# Reshaping a minibinder's interface with phosphoglycerate mutase

The target was a 2,3-diphosphoglycerate-dependent phosphoglycerate mutase from the grass family, possibly just one domain of it. Its binding site consisted of β-strands flanked by helices and loops. The first strand of an 84-residue minibinder paired between two target strands, and its fourth strand also formed backbone hydrogen bonds with the target.

Target sequence: MSPPPASSQAENLAEVVVVRHGETSWNASRVIQGQMDPEPNETGRKQAVMVARRLSKEAKPAAVYSSDLKRAAETAQTIATACDVSNLVLDPALRERHMGDLHGVKFDDAFRIKPKAYKAFSSDDRNQEIPGGGESRNQLSERCVSYLNAIAVKHKAAAAAAEK

Starting binder: PRERFVLVVESGPDGRSIRIFFEDADGRRLQLRVEDDDDDDFEPEEVRLRLRDGRLNVEDMEAIDDRGRRRRLRAVIEDFDDDD

Predicted structure:
Amino acid sequence: MSPPPASSQAENLAEVVVVRHGETSWNASRVIQGQMDPEPNETGRKQAVMVARRLSKEAKPAAVYSSDLKRAAETAQTIATACDVSNLVLDPALRERHMGDLHGVKFDDAFRIKPKAYKAFSSDDRNQEIPGGGESRNQLSERCVSYLNAIAVKHKAAAAAAEK
Amino acid sequence: PRERFVLVVESGPDGRSIRIFFEDADGRRLQLRVEDDDDDDFEPEEVRLRLRDGRLNVEDMEAIDDRGRRRRLRAVIEDFDDDD
Repeated sequence: MSPPPASSQAENLAEVVVVRHGETSWNASRVIQGQMDPEPNETGRKQAVMVARRLSKEAKPAAVYSSDLKRAAETAQTIATACDVSNLVLDPALRERHMGDLHGVKFDDAFRIKPKAYKAFSSDDRNQEIPGGGESRNQLSERCVSYLNAIAVKHKAAAAAAEK
Repeated sequence: PRERFVLVVESGPDGRSIRIFFEDADGRRLQLRVEDDDDDDFEPEEVRLRLRDGRLNVEDMEAIDDRGRRRRLRAVIEDFDDDD
């Protein structure tokens, strides 16, 4: 018994292409960025061009979504420009976790340099906030899940309209 | 016809992983984490996922590194609300 070929398994499918932002100097030196706002470095801008070129040779995305932090927003703009996508949406809900007192600390040194903040960051309590205004893991996941759900609803409706 | 959209994200604090937070069909909040493979220094730059009926389908995902190498991944799914 075969499923009907026309009906179902491609219906309401969308593809999500998740792209990591272009490298910054903080990445290169393994410094925790969180919601600090460094720009892409030269390597990061080249990375963005290469991803954008690859995507521009494939099916045109309906939209590009990004956090409003420069490293992601610049990468997203490079992609949107190369793919001729006018629907570029920046939203703080997509930002990396606010890392509080860990901002600006080398990742490998965090447990030594900021032991209280590191303990909070690595806590098994998902509601534990990082000192210095940092987010808990639950705060991060809630805003990210909520925003992804909103995007998914938007593109579910668009896909259904295209199918008629 | 399939619709595609792009989501640009920051890495996690180690600077090398792509992390995606989503809600499964049962309403549970989960984290999909995609990170490099120690054996061949695979650092994913891009991950492709399917969204079925407004929900992420993580069983057929593909990661692409900075050299364009493609690898089909089995997802590592971590339950954010799980207290076993």

Structures were computed, and outcomes reflect predictions about the interface rather than measured affinities. Each step placed substitutions on the template, meaning the best design so far.

## The first strand and nearby loops

Step 1, Val8Leu + Ser17Ile, left predicted affinity about level. In the binder's first strand, Leu8 kept the backbone pairing with target Tyr65 and traded contact with target Ala72 for Val19. Ile17, in a binder loop, found no stable partner. Both larger side chains appeared tolerated, but neither was kept.

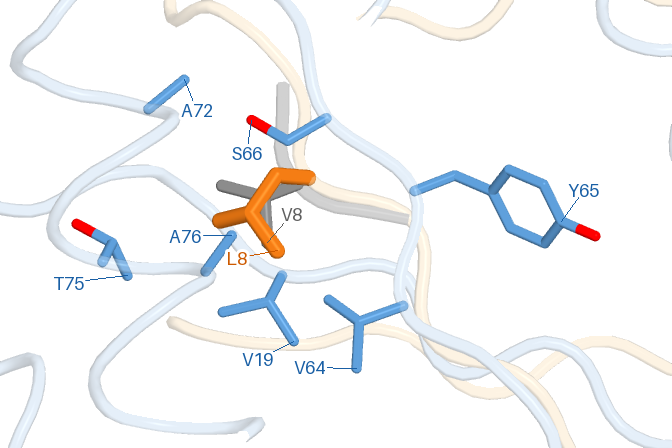
Val8Leu is shown near target Val19, Tyr65, Ala72 and Thr75, with the old side chain gray, the new one orange and target residues blue. Each close-up shows one of several predicted models, with close polar atoms joined by dashes; some don't hold up in repeat predictions, and the text doesn't count them.

Step 2, Val8Phe + Asp79Tyr, scored below the template. The phenylalanine reached target Val19, Val64 and Ile79, but neighboring binder Val9 lost its backbone bond to target His21. In the eighth strand, binder position 79 lost its backbone hydrogen bond to target Arg126. The ring at position 8 may have crowded a space that accepted leucine, although either substitution could have been responsible.

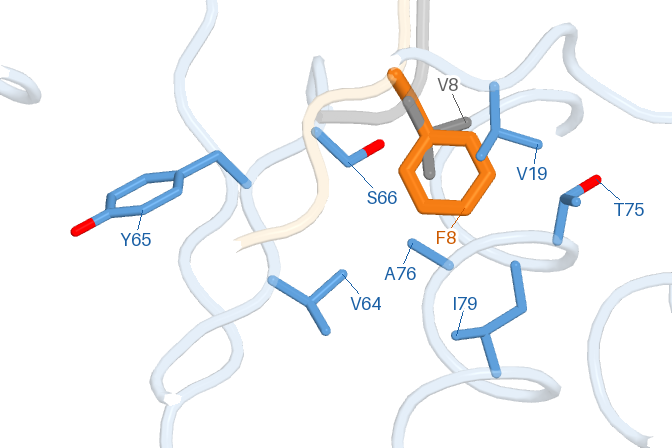
Val8Phe is shown with target Val19, Val64, Thr75 and Ile79.

In step 3, Gly12Glu made no appreciable difference to predicted binding. The binder's loop glycine had only grazed target Glu96, and the glutamate made no lasting contact, so its charge probably had little to act on.

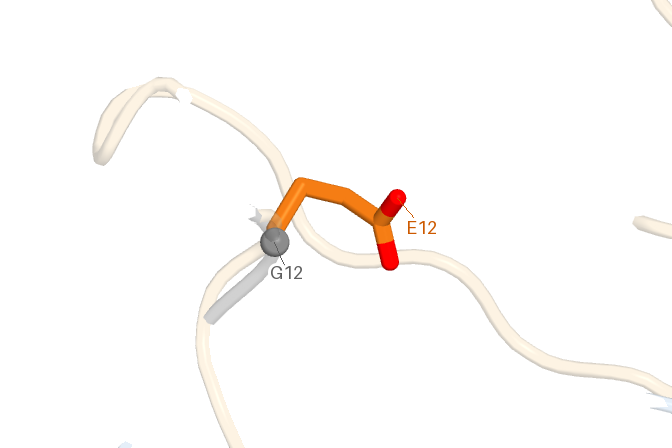
Gly12Glu is shown with no target residue close enough to draw.

Arg2Gln, in step 4, scored about the same as the template. Near the binder's amino terminus, arginine had rested against target Ala14 and Glu15, whereas glutamine just brushed target Asn12 and Leu13. That peripheral packing seemed dispensable.

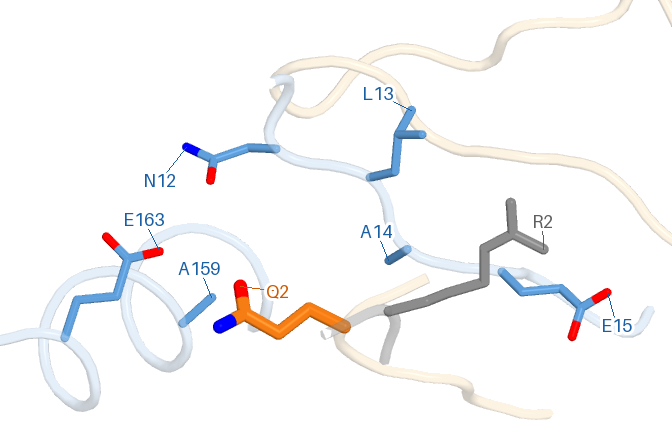
Arg2Gln is shown beside target Asn12, Leu13, Ala14 and Glu15.

Step 5 combined Glu10Pro + Leu49Tyr, and predicted affinity fell. In the loop after the first strand, binder Glu10 had hydrogen-bonded to target Ser67 and the backbone of target Glu96. Proline lay against target Arg95 and Glu96 without those bonds, while binder Tyr49, in the fourth strand, added packing with target Val16 and Val18. Lost polar bonds, a stiffer loop or the tyrosine's bulk could each explain the result.

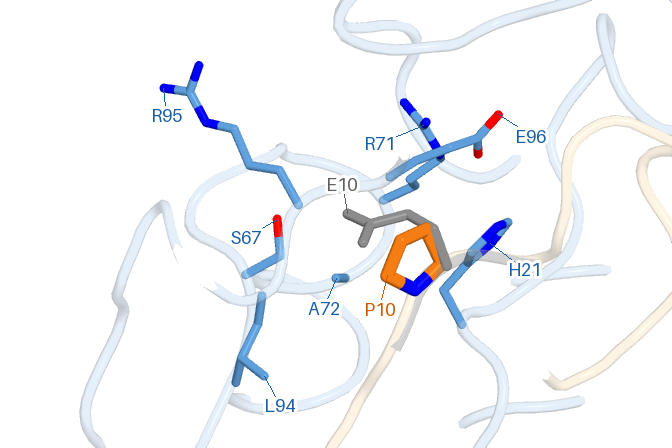
Glu10Pro is shown among target His21, Ser67, Arg71 and Glu96.

## Along the paired strands

Step 6, Arg52Val, was predicted to strengthen binding. Both side chains touched target Leu13 from the binder's fourth strand, so local contacts did not explain the gain. Valine's β-branched shape favors strands and may have steadied this one. Farther away, binder Ser11 gained a hydrogen bond to target His21, and binder Glu10 a salt bridge to target Arg71. This design became the template.

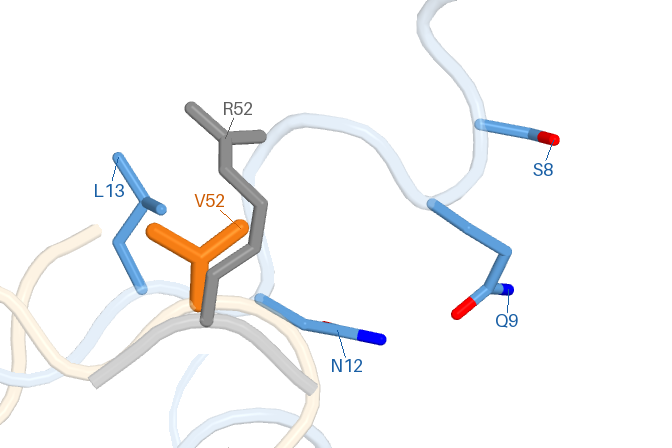
Arg52Val is shown near target Asn12 and Leu13.

Leu51His brought a predicted loss in step 7. Histidine preserved this fourth-strand position's backbone bond to target Ala14 and its packing against target Ala14 and Ala152, and also touched target Val16. These neighbors are all nonpolar, so burying a polar ring among them was a plausible cost.

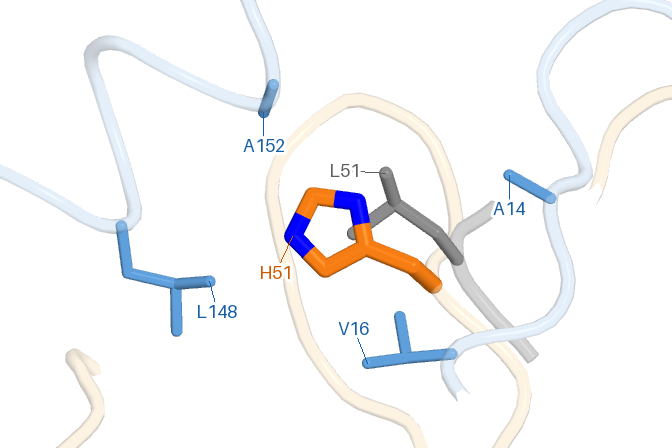
Leu51His is shown with target Ala14, Val16, Leu148 and Ala152.

With Val6Ile + Phe22Met in step 8, predicted affinity fell. Binder Ile6 met target Pro61, Val64 and Ile79, just as valine had. In the second strand, Met22 settled against target Leu148, which phenylalanine had only skimmed. These contacts offered no clear cause, though crowding at position 6 or poorer packing within the binder was possible.

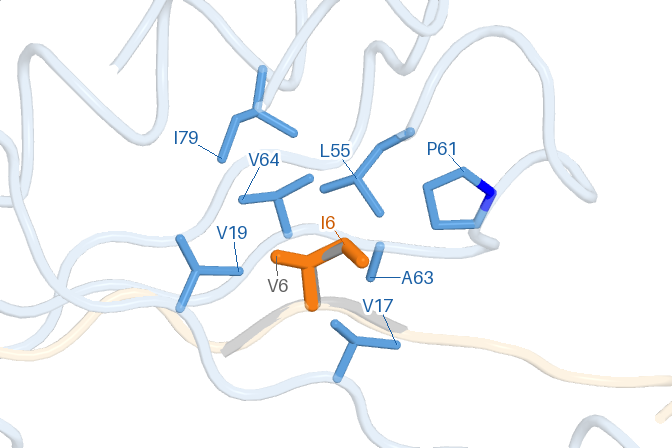
Val6Ile is shown with target Pro61, Val64 and Ile79.

Step 9, Phe5Lys + Arg70Met, scored far below the template. From the first strand, Phe5 had nestled among target Val16, Ala63, Tyr65, Ile151 and His155. Lysine kept the backbone pairing but lost the valine and alanine contacts, and it put a charge in largely hydrophobic surroundings. Met70, in the binder's seventh strand, gave up a salt bridge to target Glu58. Either change could have been costly.

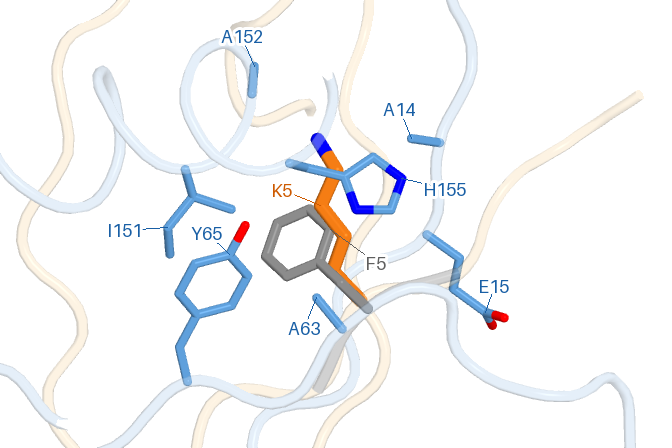
Phe5Lys is shown among target Ala63, Tyr65, Ile151 and His155.

Step 10, Arg2Leu + Glu23Gln, produced neither a predicted gain nor a loss. Binder Leu2 lay along target Leu13, Ala14 and Glu15, where the template's arginine made little contact. In the second strand, Gln23 retained the hydrogen bond to target Asn149 and touched target Val145, suggesting that the bond needed no charge. The template stayed unchanged.

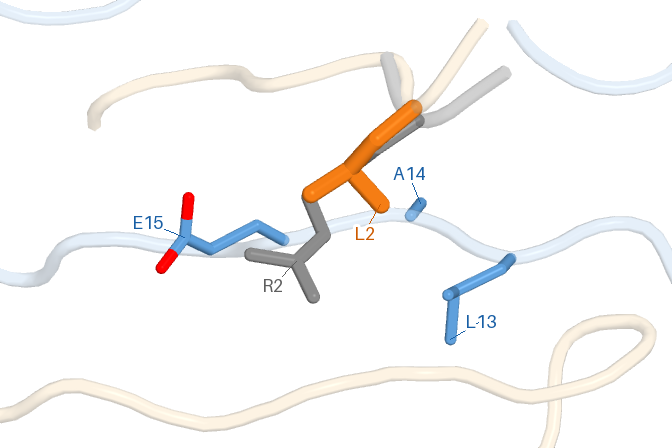
Arg2Leu is shown beside target Leu13, Ala14 and Glu15.

Glu45Asp + Leu49Ala was predicted to weaken binding in step 11. Both fourth-strand positions kept their backbone bonds, to target Arg20 and Val16 respectively, leaving no direct explanation. Aspartate and alanine generally suit β-strands less well than the residues they replaced, so the strand may have become less stable.

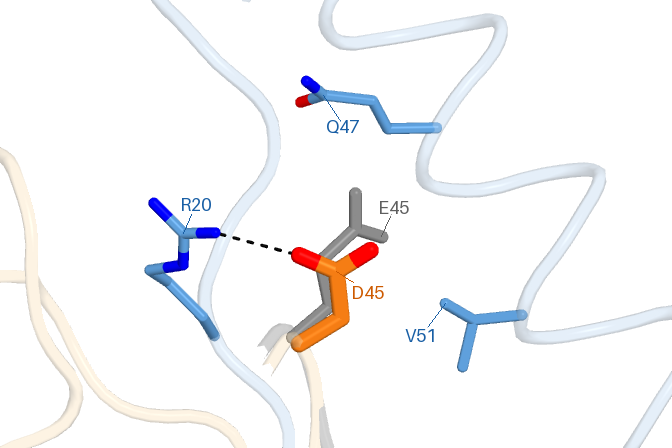
Glu45Asp is shown near target Arg20, Gln47 and Val51.

## The flanking loops and helices

Step 12, Asp14Gln + Arg16His, gave a predicted loss. In this binder loop, Gln14 still touched target Phe107 but lacked the backbone hydrogen bond to target Arg30, and position 16 remained at the fringe of the interface. Aspartate often stabilizes turns, so the loop's shape may have suffered, though the substitutions were not tested separately.

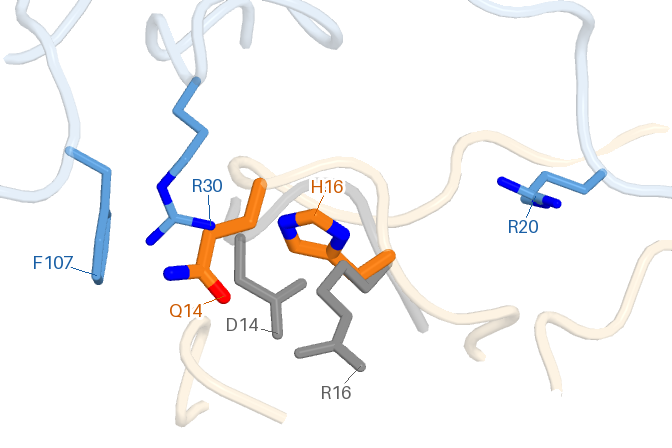
Asp14Gln + Arg16His is shown with target Arg20, Arg30 and Phe107.

In step 13, Phe21Trp + Leu49Asn made predicted affinity fall sharply. The variant could not be placed reliably on the target, so its contacts were unknown. In the template's second strand, Phe21 had leaned on a target helix at Leu140, Ser141 and Cys144. Tryptophan may have been too large there, or asparagine may have unsettled the fourth strand.

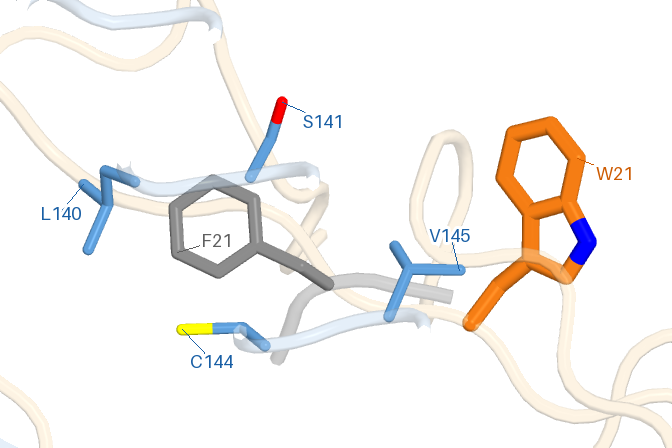
Phe21Trp is shown laid onto the template's pose, beside target Leu140, Ser141, Cys144 and Val145.

Step 14, Arg4Thr + Asp14Met, scored below the template. Binder Arg4 had stretched from the first strand past target Val17 and Pro61 and formed salt bridges with target Glu15 and Glu58. The short, neutral threonine kept only the backbone bond to target Ala62. Binder Met14, like glutamine earlier, lost the bond to target Arg30, so both substitutions were plausible causes.

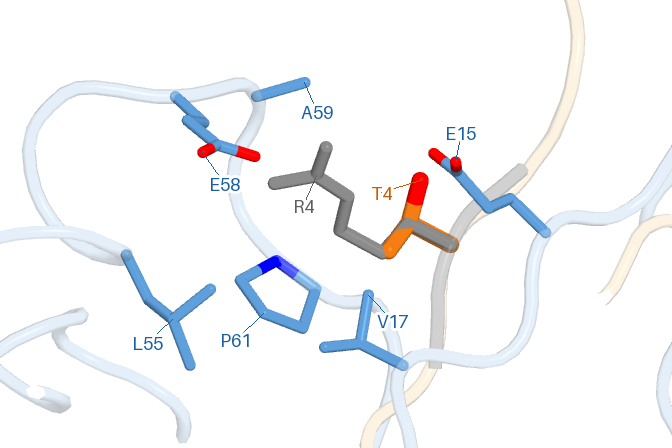
Arg4Thr is shown with target Glu15, Val17, Glu58 and Pro61.

With Glu45Phe + Phe80Leu in step 15, predicted affinity held roughly steady. Binder Phe45 added packing against target Arg20 to its existing backbone bond. Leu80, in the binder's tail, stayed against target Ser141 but let go of target Arg126. The effects may have been small or offsetting, and the pair was not adopted.

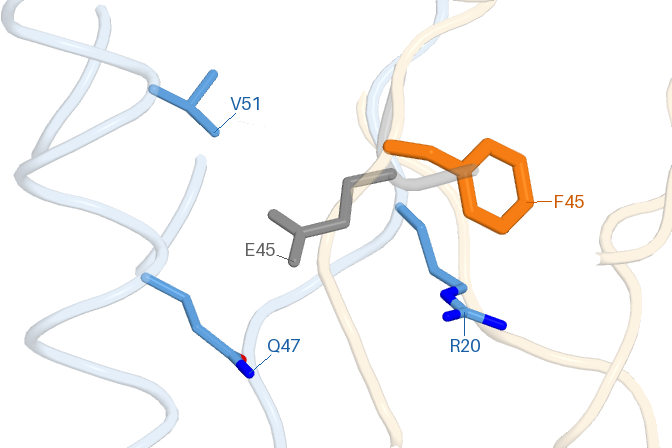
Glu45Phe is shown near target Arg20, Gln47 and Val51.

Step 16 introduced Asp66Ile + Phe80Leu, and predicted affinity rose. The binder's loop residue Asp66 had made no consistent contact, whereas isoleucine lay against a target helix at Gln47 and Met50, with a backbone hydrogen bond to target Arg54. Binder Leu80 kept its backbone bond to target Arg126 but lost phenylalanine's packing. Covering the nonpolar methionine offered a plausible explanation, although neither substitution was tested alone. Both were kept.

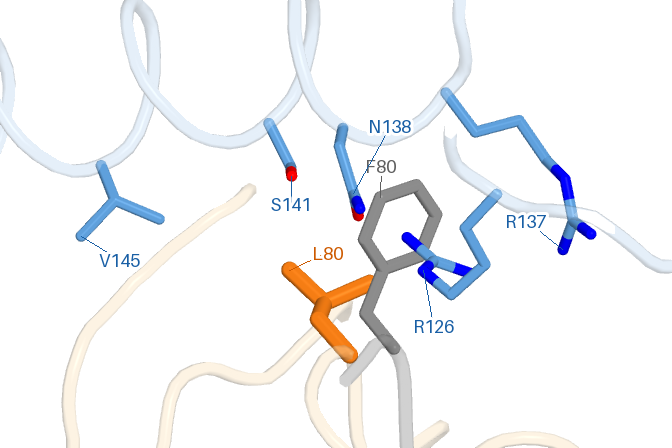
Phe80Leu is shown near target Arg126, Arg137, Asn138 and Ser141.

## The whole interface

The best design carried Arg52Val + Asp66Ile + Phe80Leu. It scored far above the starting binder, and its interface was predicted with confidence.

Final binder: PRERFVLVVESGPDGRSIRIFFEDADGRRLQLRVEDDDDDDFEPEEVRLRLVDGRLNVEDMEAIDIRGRRRRLRAVIEDLDDDD

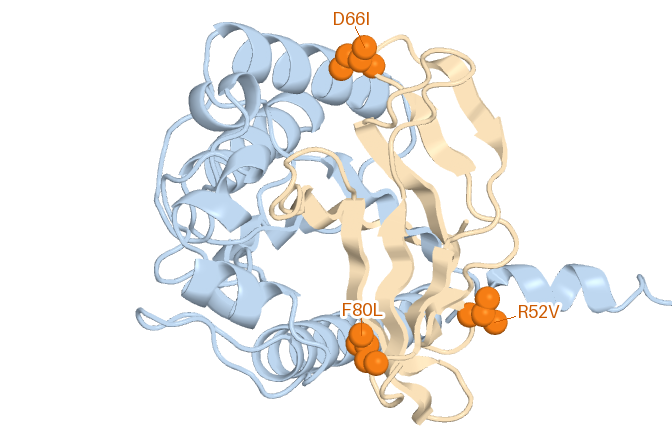
The final complex is shown with the target pale blue, the binder pale orange and the side chains changed by Arg52Val + Asp66Ile + Phe80Leu as orange spheres.

The predictions favored a binder whose first and fourth strands paired with the target's backbone, supported by well-fitting nonpolar side chains. The clearest evidence, from single substitutions, supported leucine over histidine at binder position 51 and valine over arginine at 52.

Paired substitutions gave more tentative guidance. On the binder, they favored a long positive side chain at 4, phenylalanine at 5 and 21, valine at 6, valine or leucine at 8, and leucine at 49. In its loops, they favored hydrogen-bonding Glu10 and Asp14, and hydrophobic Ile66 together with Leu80. Binder positions 2, 12, 17 and 23 tolerated what was tried.

The changes to avoid, by these predictions, were polar or charged groups in nonpolar patches, bulkier rings at already packed positions, and substitutions that removed salt bridges to target Glu15 and Glu58 or the loop bond to target Arg30.